Interviewer: We start with a nanobody designed against a bacterial anti-sigma factor antagonist.

The target sequence is MNFIIAQDSNFTVIQSSIEKLDASNASDLKSELLLLNKSGVNSIILDLSKTRYCDSSGLSAILTANRLCKDTNGKFILCGLQENVAKMIRIAQLDKVLSISETITEAKSVLI

The starting nanobody is EVQLVESGGGVVQPGRSLRLSCAASGFTFEDFFMHWVRQAPGKGLEWIGNILLEGVVHYNPSLKSLVTISRDDSTNTLYLQMNSLRAEDTAIYYCAKAGPDGFRAGDIGGLDYWGKGTLVTVSS

Predicted structure:
């Protein structure tokens, strides 16, 4: 089980259990996000607190989520980043593109 | 197998525009940073920029006013639009694919597959 999905009236929280977000599982994340967006979910919090590693396939899935939410007038918030994943996002210069919160509680407060 | 095929090069007069294309195959195109790199005669490689998804683009600051990078993931095609070309823009232009860890802008060493290049000559 790679994802725990908790729906709220205003947003959906996806808690990932994936330790290495890479080509072996990025398509599963993309598929889940597409299904949620097709069902009308426009605002998503993605909790990556268990993720130790993220490569370009993982970043592509994250950016796909961000674009889907933006295109449907919602918001995408990434939270719980471990230091090495946060550093990779800064190196890729995506910290200015993505909305990032420290905690899930902080992320929820942005969406209310 | 990974293949990258550049096209659109040729001879162009100074001040004109040119659009280069790169047809990609053999990998999940949308999952990788794609890069443009050029090499002027007798010079080293110069990184032009990269793109992951449309709207997530990074440029060499010295070239930012000259170039626009875009991609079409439905046709697996990378584009380089160049405007107001100068003689110093004469170079072989390469399309390149980053490896899965190739996140750093300007990091040519992280590019695992390269096209053969297309020659652009800016001449009167």
């Amino acid at each position: 089980m790679n994802f725990i999905i908790a729906q709220d009236s205003n947003f959906t929280v996806i808690q990932s259990s994936i330790e290495k977000l890479d080509a072996s599982n990025a398509s599963d994340l993309k598929s889940e996000l597409l299904l949620l967006n097709k069902s009308g979910v426009n605002s998503i919090i993605l909790d990556l607190s268990k993720t130790r590693y993220c490569d370009s396939s993982g970043l592509s899935a994250i950016l796909t989520a961000n674009r889907l939410c933006k295109d449907t007038n919602g918001k995408f918030i990434l939270c719980g980043l471990q230091e090495n994943v946060a550093k990779m996002i800064r190196i890729a210069q995506l910290d200015k593109v993505l909305s990032i919160s420290e905690t899930i509680t902080e992320a929820k407060s942005v969406l209310i | 197998e990974v293949q990258l095929v550049e096209s659109g090069g040729g001879v162009v007069q100074p001040g004109r525009s040119l659009r280069l294309s790169c047809a990609a195959s053999g990998f999940t195109f949308e999952d990788f940073f794609m890069h443009w790199v050029r090499q002027a005669p007798g010079k080293g490689l110069e990184w032009i920029g990269n793109i992951l998804l449309e709207g997530v683009v990074h440029y060499n600051p010295s070239l930012k006013s000259l170039v626009t990078i875009s991609r079409d993931d439905s046709t697996n095609t990378l584009y380089l639009q160049m405007n107001s070309l100068r003689a110093e823009d004469t170079a072989i232009y390469y399309c390149a694919k980053a490896g899965p860890d190739g996140f750093r802008a300007g990091d040519i060493g992280g590019l695992d597959y390269w096209g053969k290049g297309t020659l652009v000559t800016v001449s009167s």

How does it sit on the target?

Designer: The structures and binding effects are all computed rather than measured, so they could be mistaken. Numbering runs sequentially along each chain, with no antibody scheme.

In the binder's CDR1 loop, E30 and D31 form salt bridges with target K30 and hydrogen bonds with nearby serines, while F33 rests on target A92. In CDR2, L52, L53 and V56 gather around target L63, and H58 hydrogen-bonds to the backbone of target A92. In CDR3, P100 meets target D55 and S56, D101 hydrogen-bonds to target Y53, F103 lies among target D55, S56, L59, M88 and A92, and R104 leans on target I91.

Interviewer: Take D to N at position 31, H to F at 58 and R to L at 104 together. Is that favourable or unfavourable for binding?

Designer: Strongly unfavourable, in the prediction. The edits remove the charge that pairs with target K30, the histidine that bonds to target A92 and the arginine beside target I91. The mutant has no reliable bound structure, and no single edit can take the blame.

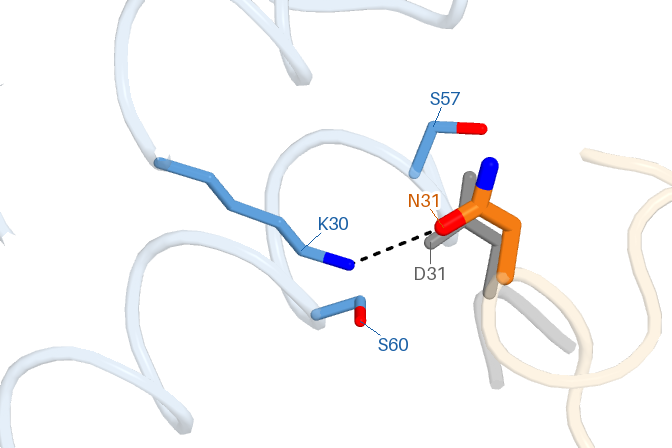
D to N at position 31 near target K30, S57 and S60, with the old side chain gray, the new one orange and target residues blue. In every panel, a dashed line is a polar contact in that particular model; the text goes by what most predictions agree on, which may be fewer bonds.

Interviewer: Does F to H at position 103 strengthen binding?

Designer: No, predicted binding gets much weaker. The phenylalanine touches a largely hydrophobic patch that includes target L59, M88 and A92. The mutant can't be placed with confidence, but a polar ring plausibly suits that surface poorly.

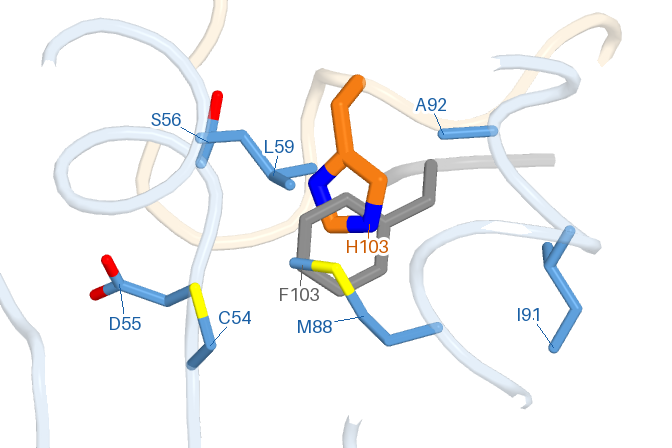
F to H at position 103, with target L59, M88 and A92.

Interviewer: Does combining L to I at position 53, H to A at 58 and F to Q at 103 cost us anything?

Designer: Yes, a large loss is predicted, with no clear binding arrangement. The edits reshape a side chain touching target L63, remove the hydrogen bond to target A92 and put an amide at the hydrophobic patch. Polarity at 103 may again matter, though this mutant doesn't isolate it.

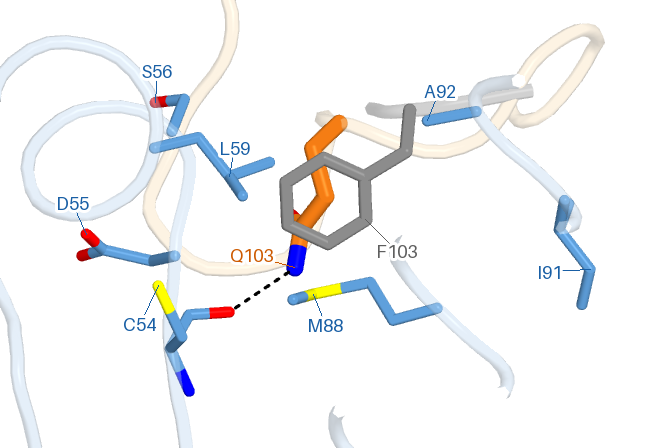
F to Q at position 103, with target L59, M88 and A92.

Interviewer: Could P to D at position 100 weaken the interaction?

Designer: Yes, it is expected to weaken it greatly. The proline lies against target D55, and its backbone hydrogen-bonds to that of target S56. The new contacts are uncertain, but aspartate probably loosens the loop while setting one negative charge beside another.

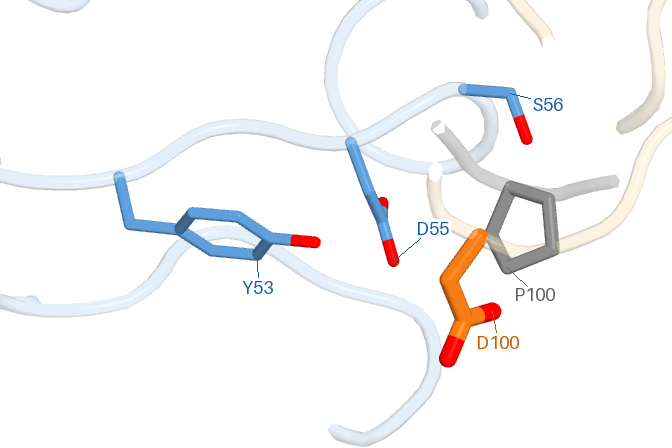
P to D at position 100, with target Y53, D55 and S56.

Interviewer: I only have budget for mutants that improve binding. Does E to Q at position 30 qualify?

Designer: It doesn't; predicted binding is about flat. Glutamate makes a salt bridge with target K30 and a backbone hydrogen bond to target S60, whereas glutamine only grazes both. Those bonds seem to add little overall. The starting design remains the parent sequence.

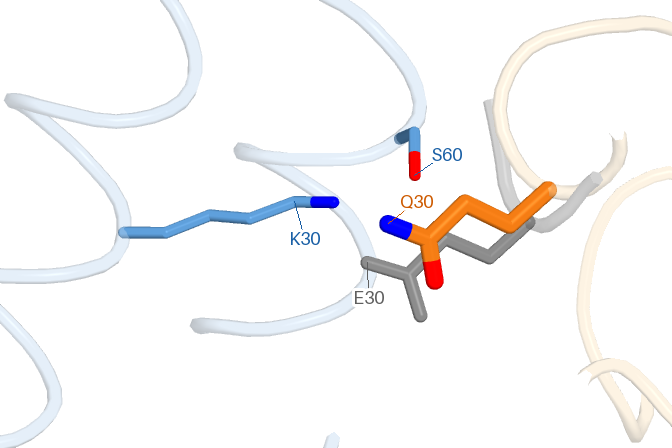
E to Q at position 30, with target K30 and S60.

Interviewer: Could F to V at position 103 give the binder a tighter hold?

Designer: Yes, a much tighter hold is predicted. Valine gives up target D55, S56 and L59, keeps M88 and A92, and adds I91. Binder D31 and P100 also gain backbone hydrogen bonds, to target S57 and S56 respectively. A smaller side chain that is still hydrophobic may let the loops settle closer. This edit enters the parent sequence.

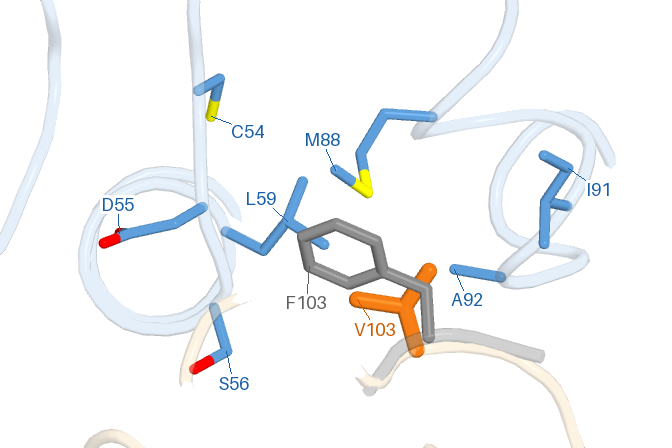
F to V at position 103, with target M88, I91 and A92.

Interviewer: State whether D to N at position 31, by itself, is favourable or unfavourable.

Designer: Neither; it looks neutral in the model, so we keep aspartate. Asparagine replaces the salt bridge to target K30 with a hydrogen bond and loses a side-chain bond to target S57, but the backbone bonds to target S56 and S57 survive. The negative charge appears dispensable.

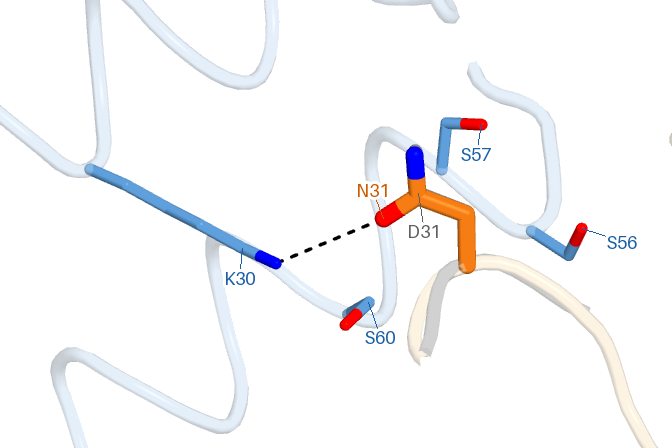
D to N at position 31, with target K30, S56, S57 and S60.

Interviewer: Does R to V at position 104 strengthen binding?

Designer: No, modelled binding gets weaker. Arginine lies against target I91, which valine hardly reaches, and binder L52 loses contact with target L59. Valine has neither arginine's length nor its charge, and either could matter.

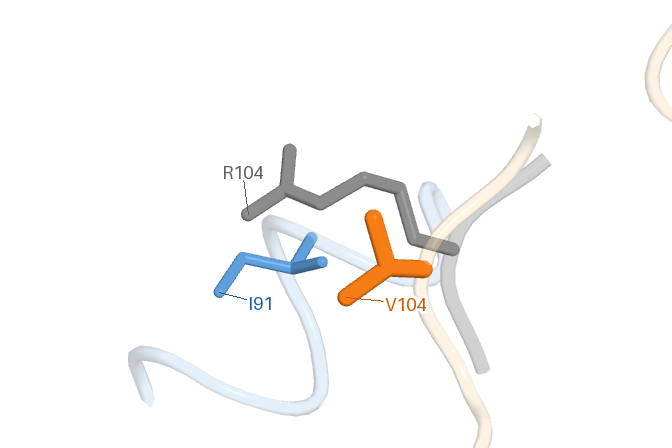
R to V at position 104, with target I91.

Interviewer: Does G to E at position 55 cost us anything?

Designer: No, it is predicted to gain binding. Glycine has no lasting contact with the target, while glutamate forms a salt bridge with target R67. Binder L53 also picks up target S60, although binder D31 loses its backbone bond with target S57 and binder L52 leaves target L59. The new charge pair probably outweighs those losses. E55 joins V103 in the parent sequence.

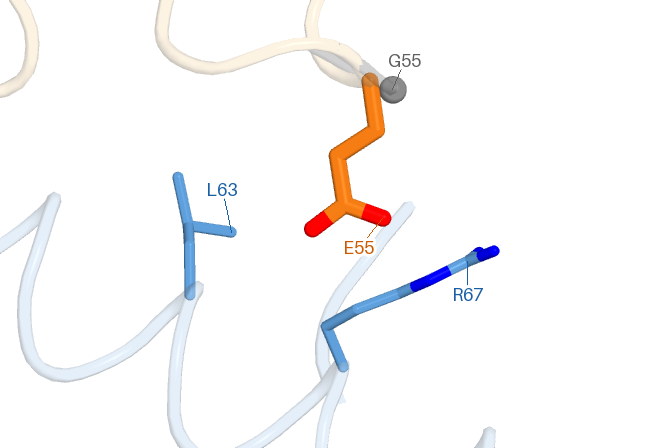
G to E at position 55, with target L63 and R67.

Interviewer: Could R to L at position 104 weaken the interaction?

Designer: Yes, the prediction is far weaker binding. Leucine touches target I91 just as arginine does, so the contacts don't explain the drop.

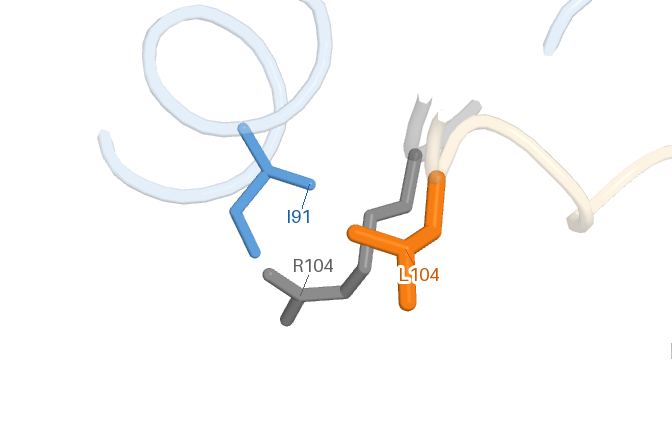
R to L at position 104, with target I91.

Interviewer: If I pay only for improved binding, does V to W at position 103 qualify?

Designer: It doesn't; computed binding falls steeply. Tryptophan keeps target M88 and I91 but loses A92. Binder L52 regains target L59, yet binder P100 loses the bond to target S56 that came with valine. As with phenylalanine, a bulky ring may hold the loop away from the target.

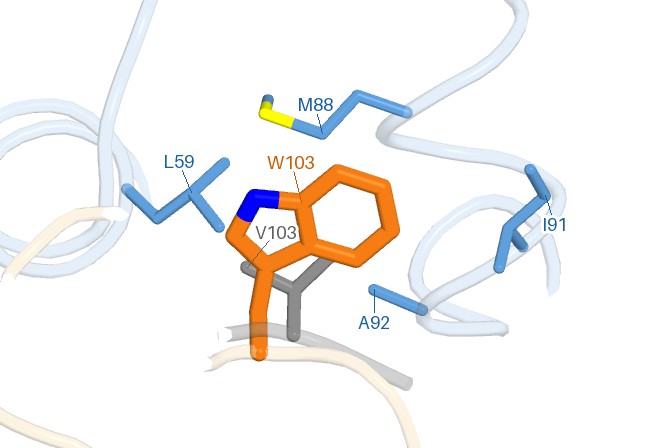
V to W at position 103, with target L59, M88, I91 and A92.

Interviewer: Could D to Y at position 31, L to V at 53 and A to P at 105 together give a tighter hold?

Designer: Yes, the modelled hold is tighter. Tyrosine gives up the salt bridge to target K30 but spreads over target A23 and A26, with backbone bonds to target S56 and S57. Valine keeps target L63 and lets go of S60. Proline nestles against target A92 and Q93, where alanine only brushes Q93. Meanwhile binder F33 gains target S56, and binder L52 shifts from target L63 to L59 and S60.

Better surface fit may explain the gain, but no edit can be credited alone. All three go into the parent sequence.

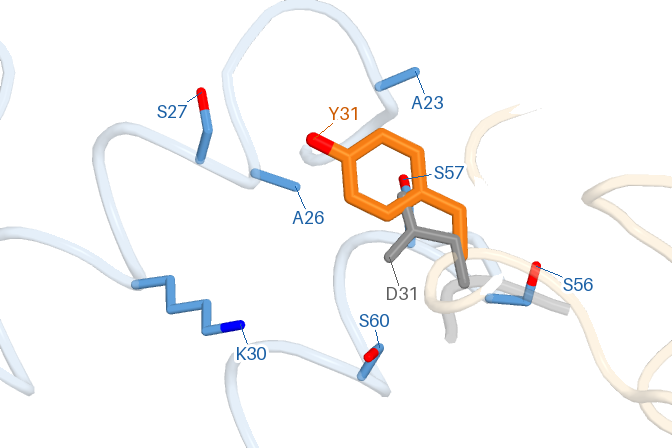
D to Y at position 31, with target A23, A26, K30, S56 and S57.

Interviewer: Is R to F at position 104 favourable or unfavourable?

Designer: Unfavourable, as modelled. The contact with target I91 persists, so again the contacts offer no explanation. Since valine, leucine and phenylalanine all fall short, arginine's charge or its flexible, water-friendly tip may be what counts.

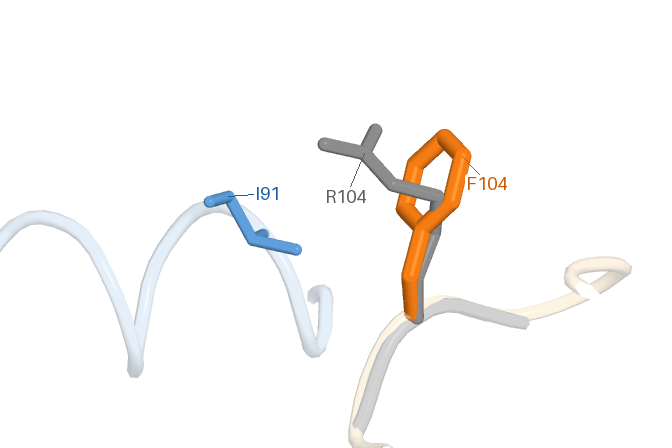
R to F at position 104, with target I91.

Interviewer: Does P to M at position 105 strengthen binding?

Designer: No, binding is expected to get weaker. Proline sits against target A92 and Q93, while methionine, despite its length, only skims Q93. Proline's compact ring may hold the loop in a shape that fits there.

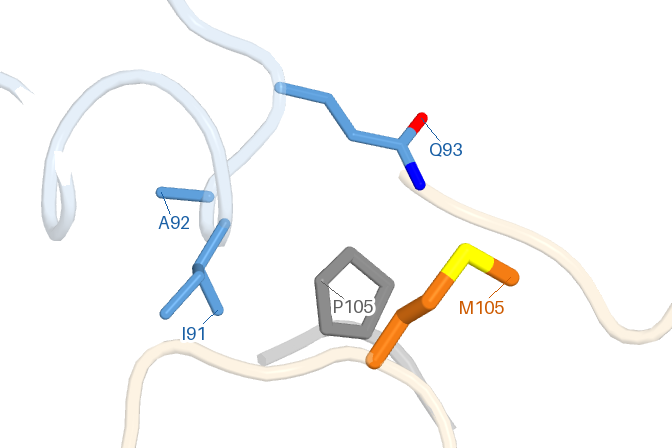
P to M at position 105, with target I91, A92 and Q93.

Interviewer: Does F to I at position 33 cost us any binding?

Designer: Yes, a great deal, by prediction. Both side chains touch target S56, but the surroundings change. Binder Y31 loses target A23 and A26, and binder E30 loses its backbone bond to target S60. Binder L52 gains target L63 and L94, and binder E54 settles against target R67, apparently without compensating. I infer that the ring helps position CDR1.

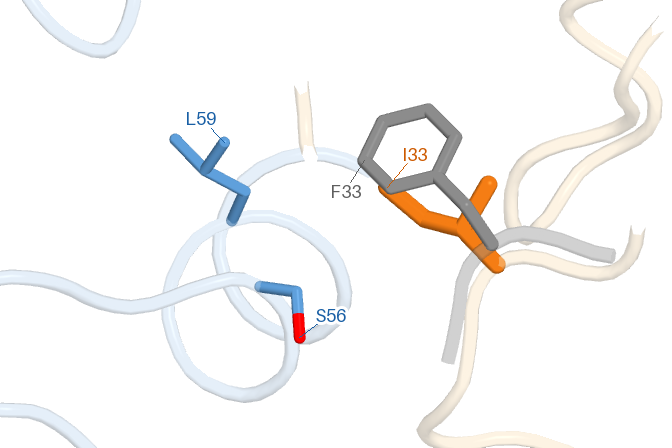
F to I at position 33, with target S56 and L59.

Interviewer: Could P to H at position 105 weaken the interaction?

Designer: Yes, it is predicted to weaken it severely, and no dependable complex emerges to show the new contacts. Like methionine, histidine is larger than proline and lacks its backbone constraint, which may spoil the fit against target A92 and Q93.

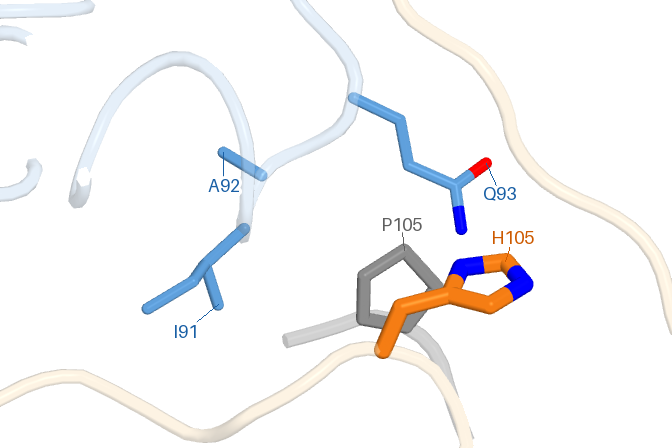
P to H at position 105, overlaid on the parent's pose, with target I91, A92 and Q93.

Interviewer: My budget covers only better binders. Does Y to R at position 31 qualify?

Designer: It doesn't; predicted binding drops sharply, and the mutant's placement is uncertain. It lacks the ring that covers target A23 and A26, and its positive charge may be repelled by target K30. That would fit with aspartate, asparagine and tyrosine all being accommodated here.

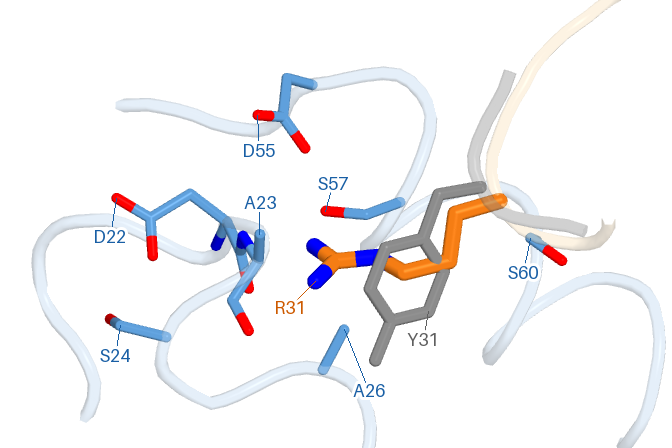
Y to R at position 31, overlaid on the parent's pose, with target A23, A26 and S57.

Interviewer: Which design comes out best overall?

Designer: The one carrying Y31, V53, E55, V103 and P105. It is predicted to bind far better than the start, with a confidently modelled interface.

Its sequence is EVQLVESGGGVVQPGRSLRLSCAASGFTFEYFFMHWVRQAPGKGLEWIGNILVEEVVHYNPSLKSLVTISRDDSTNTLYLQMNSLRAEDTAIYYCAKAGPDGVRPGDIGGLDYWGKGTLVTVSS

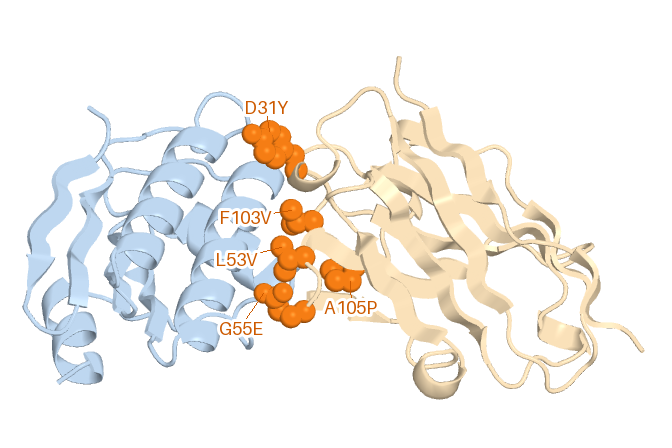
The whole final complex, with the target pale blue, the binder pale orange and side chains that differ from the start as orange spheres.

Interviewer: So what does this target want from a binder?

Designer: In CDR3, the predictions favour a small hydrophobic side chain at 103 against target M88 and A92, arginine at 104 beside target I91, and prolines at 100 and 105. In CDR1, they favour phenylalanine at 33 and backbone bonds from position 31 to target S56 and S57. Tyrosine serves well there, while the salt bridges to target K30 each look optional.

In CDR2, they favour an acid at 55, which joins binder E54 in pairing with target R67. Binder L52, V53 and V56 cover target L59 and L63, and binder H58 and D101 supply hydrogen bonds, though none of these five is tested alone.

The predictions argue against bulky or polar side chains at 103, hydrophobic replacements at 104, larger residues at 105 and isoleucine at 33. They also disfavour aspartate at 100 and arginine at 31, each of which would bring a charge close to a like charge on the target.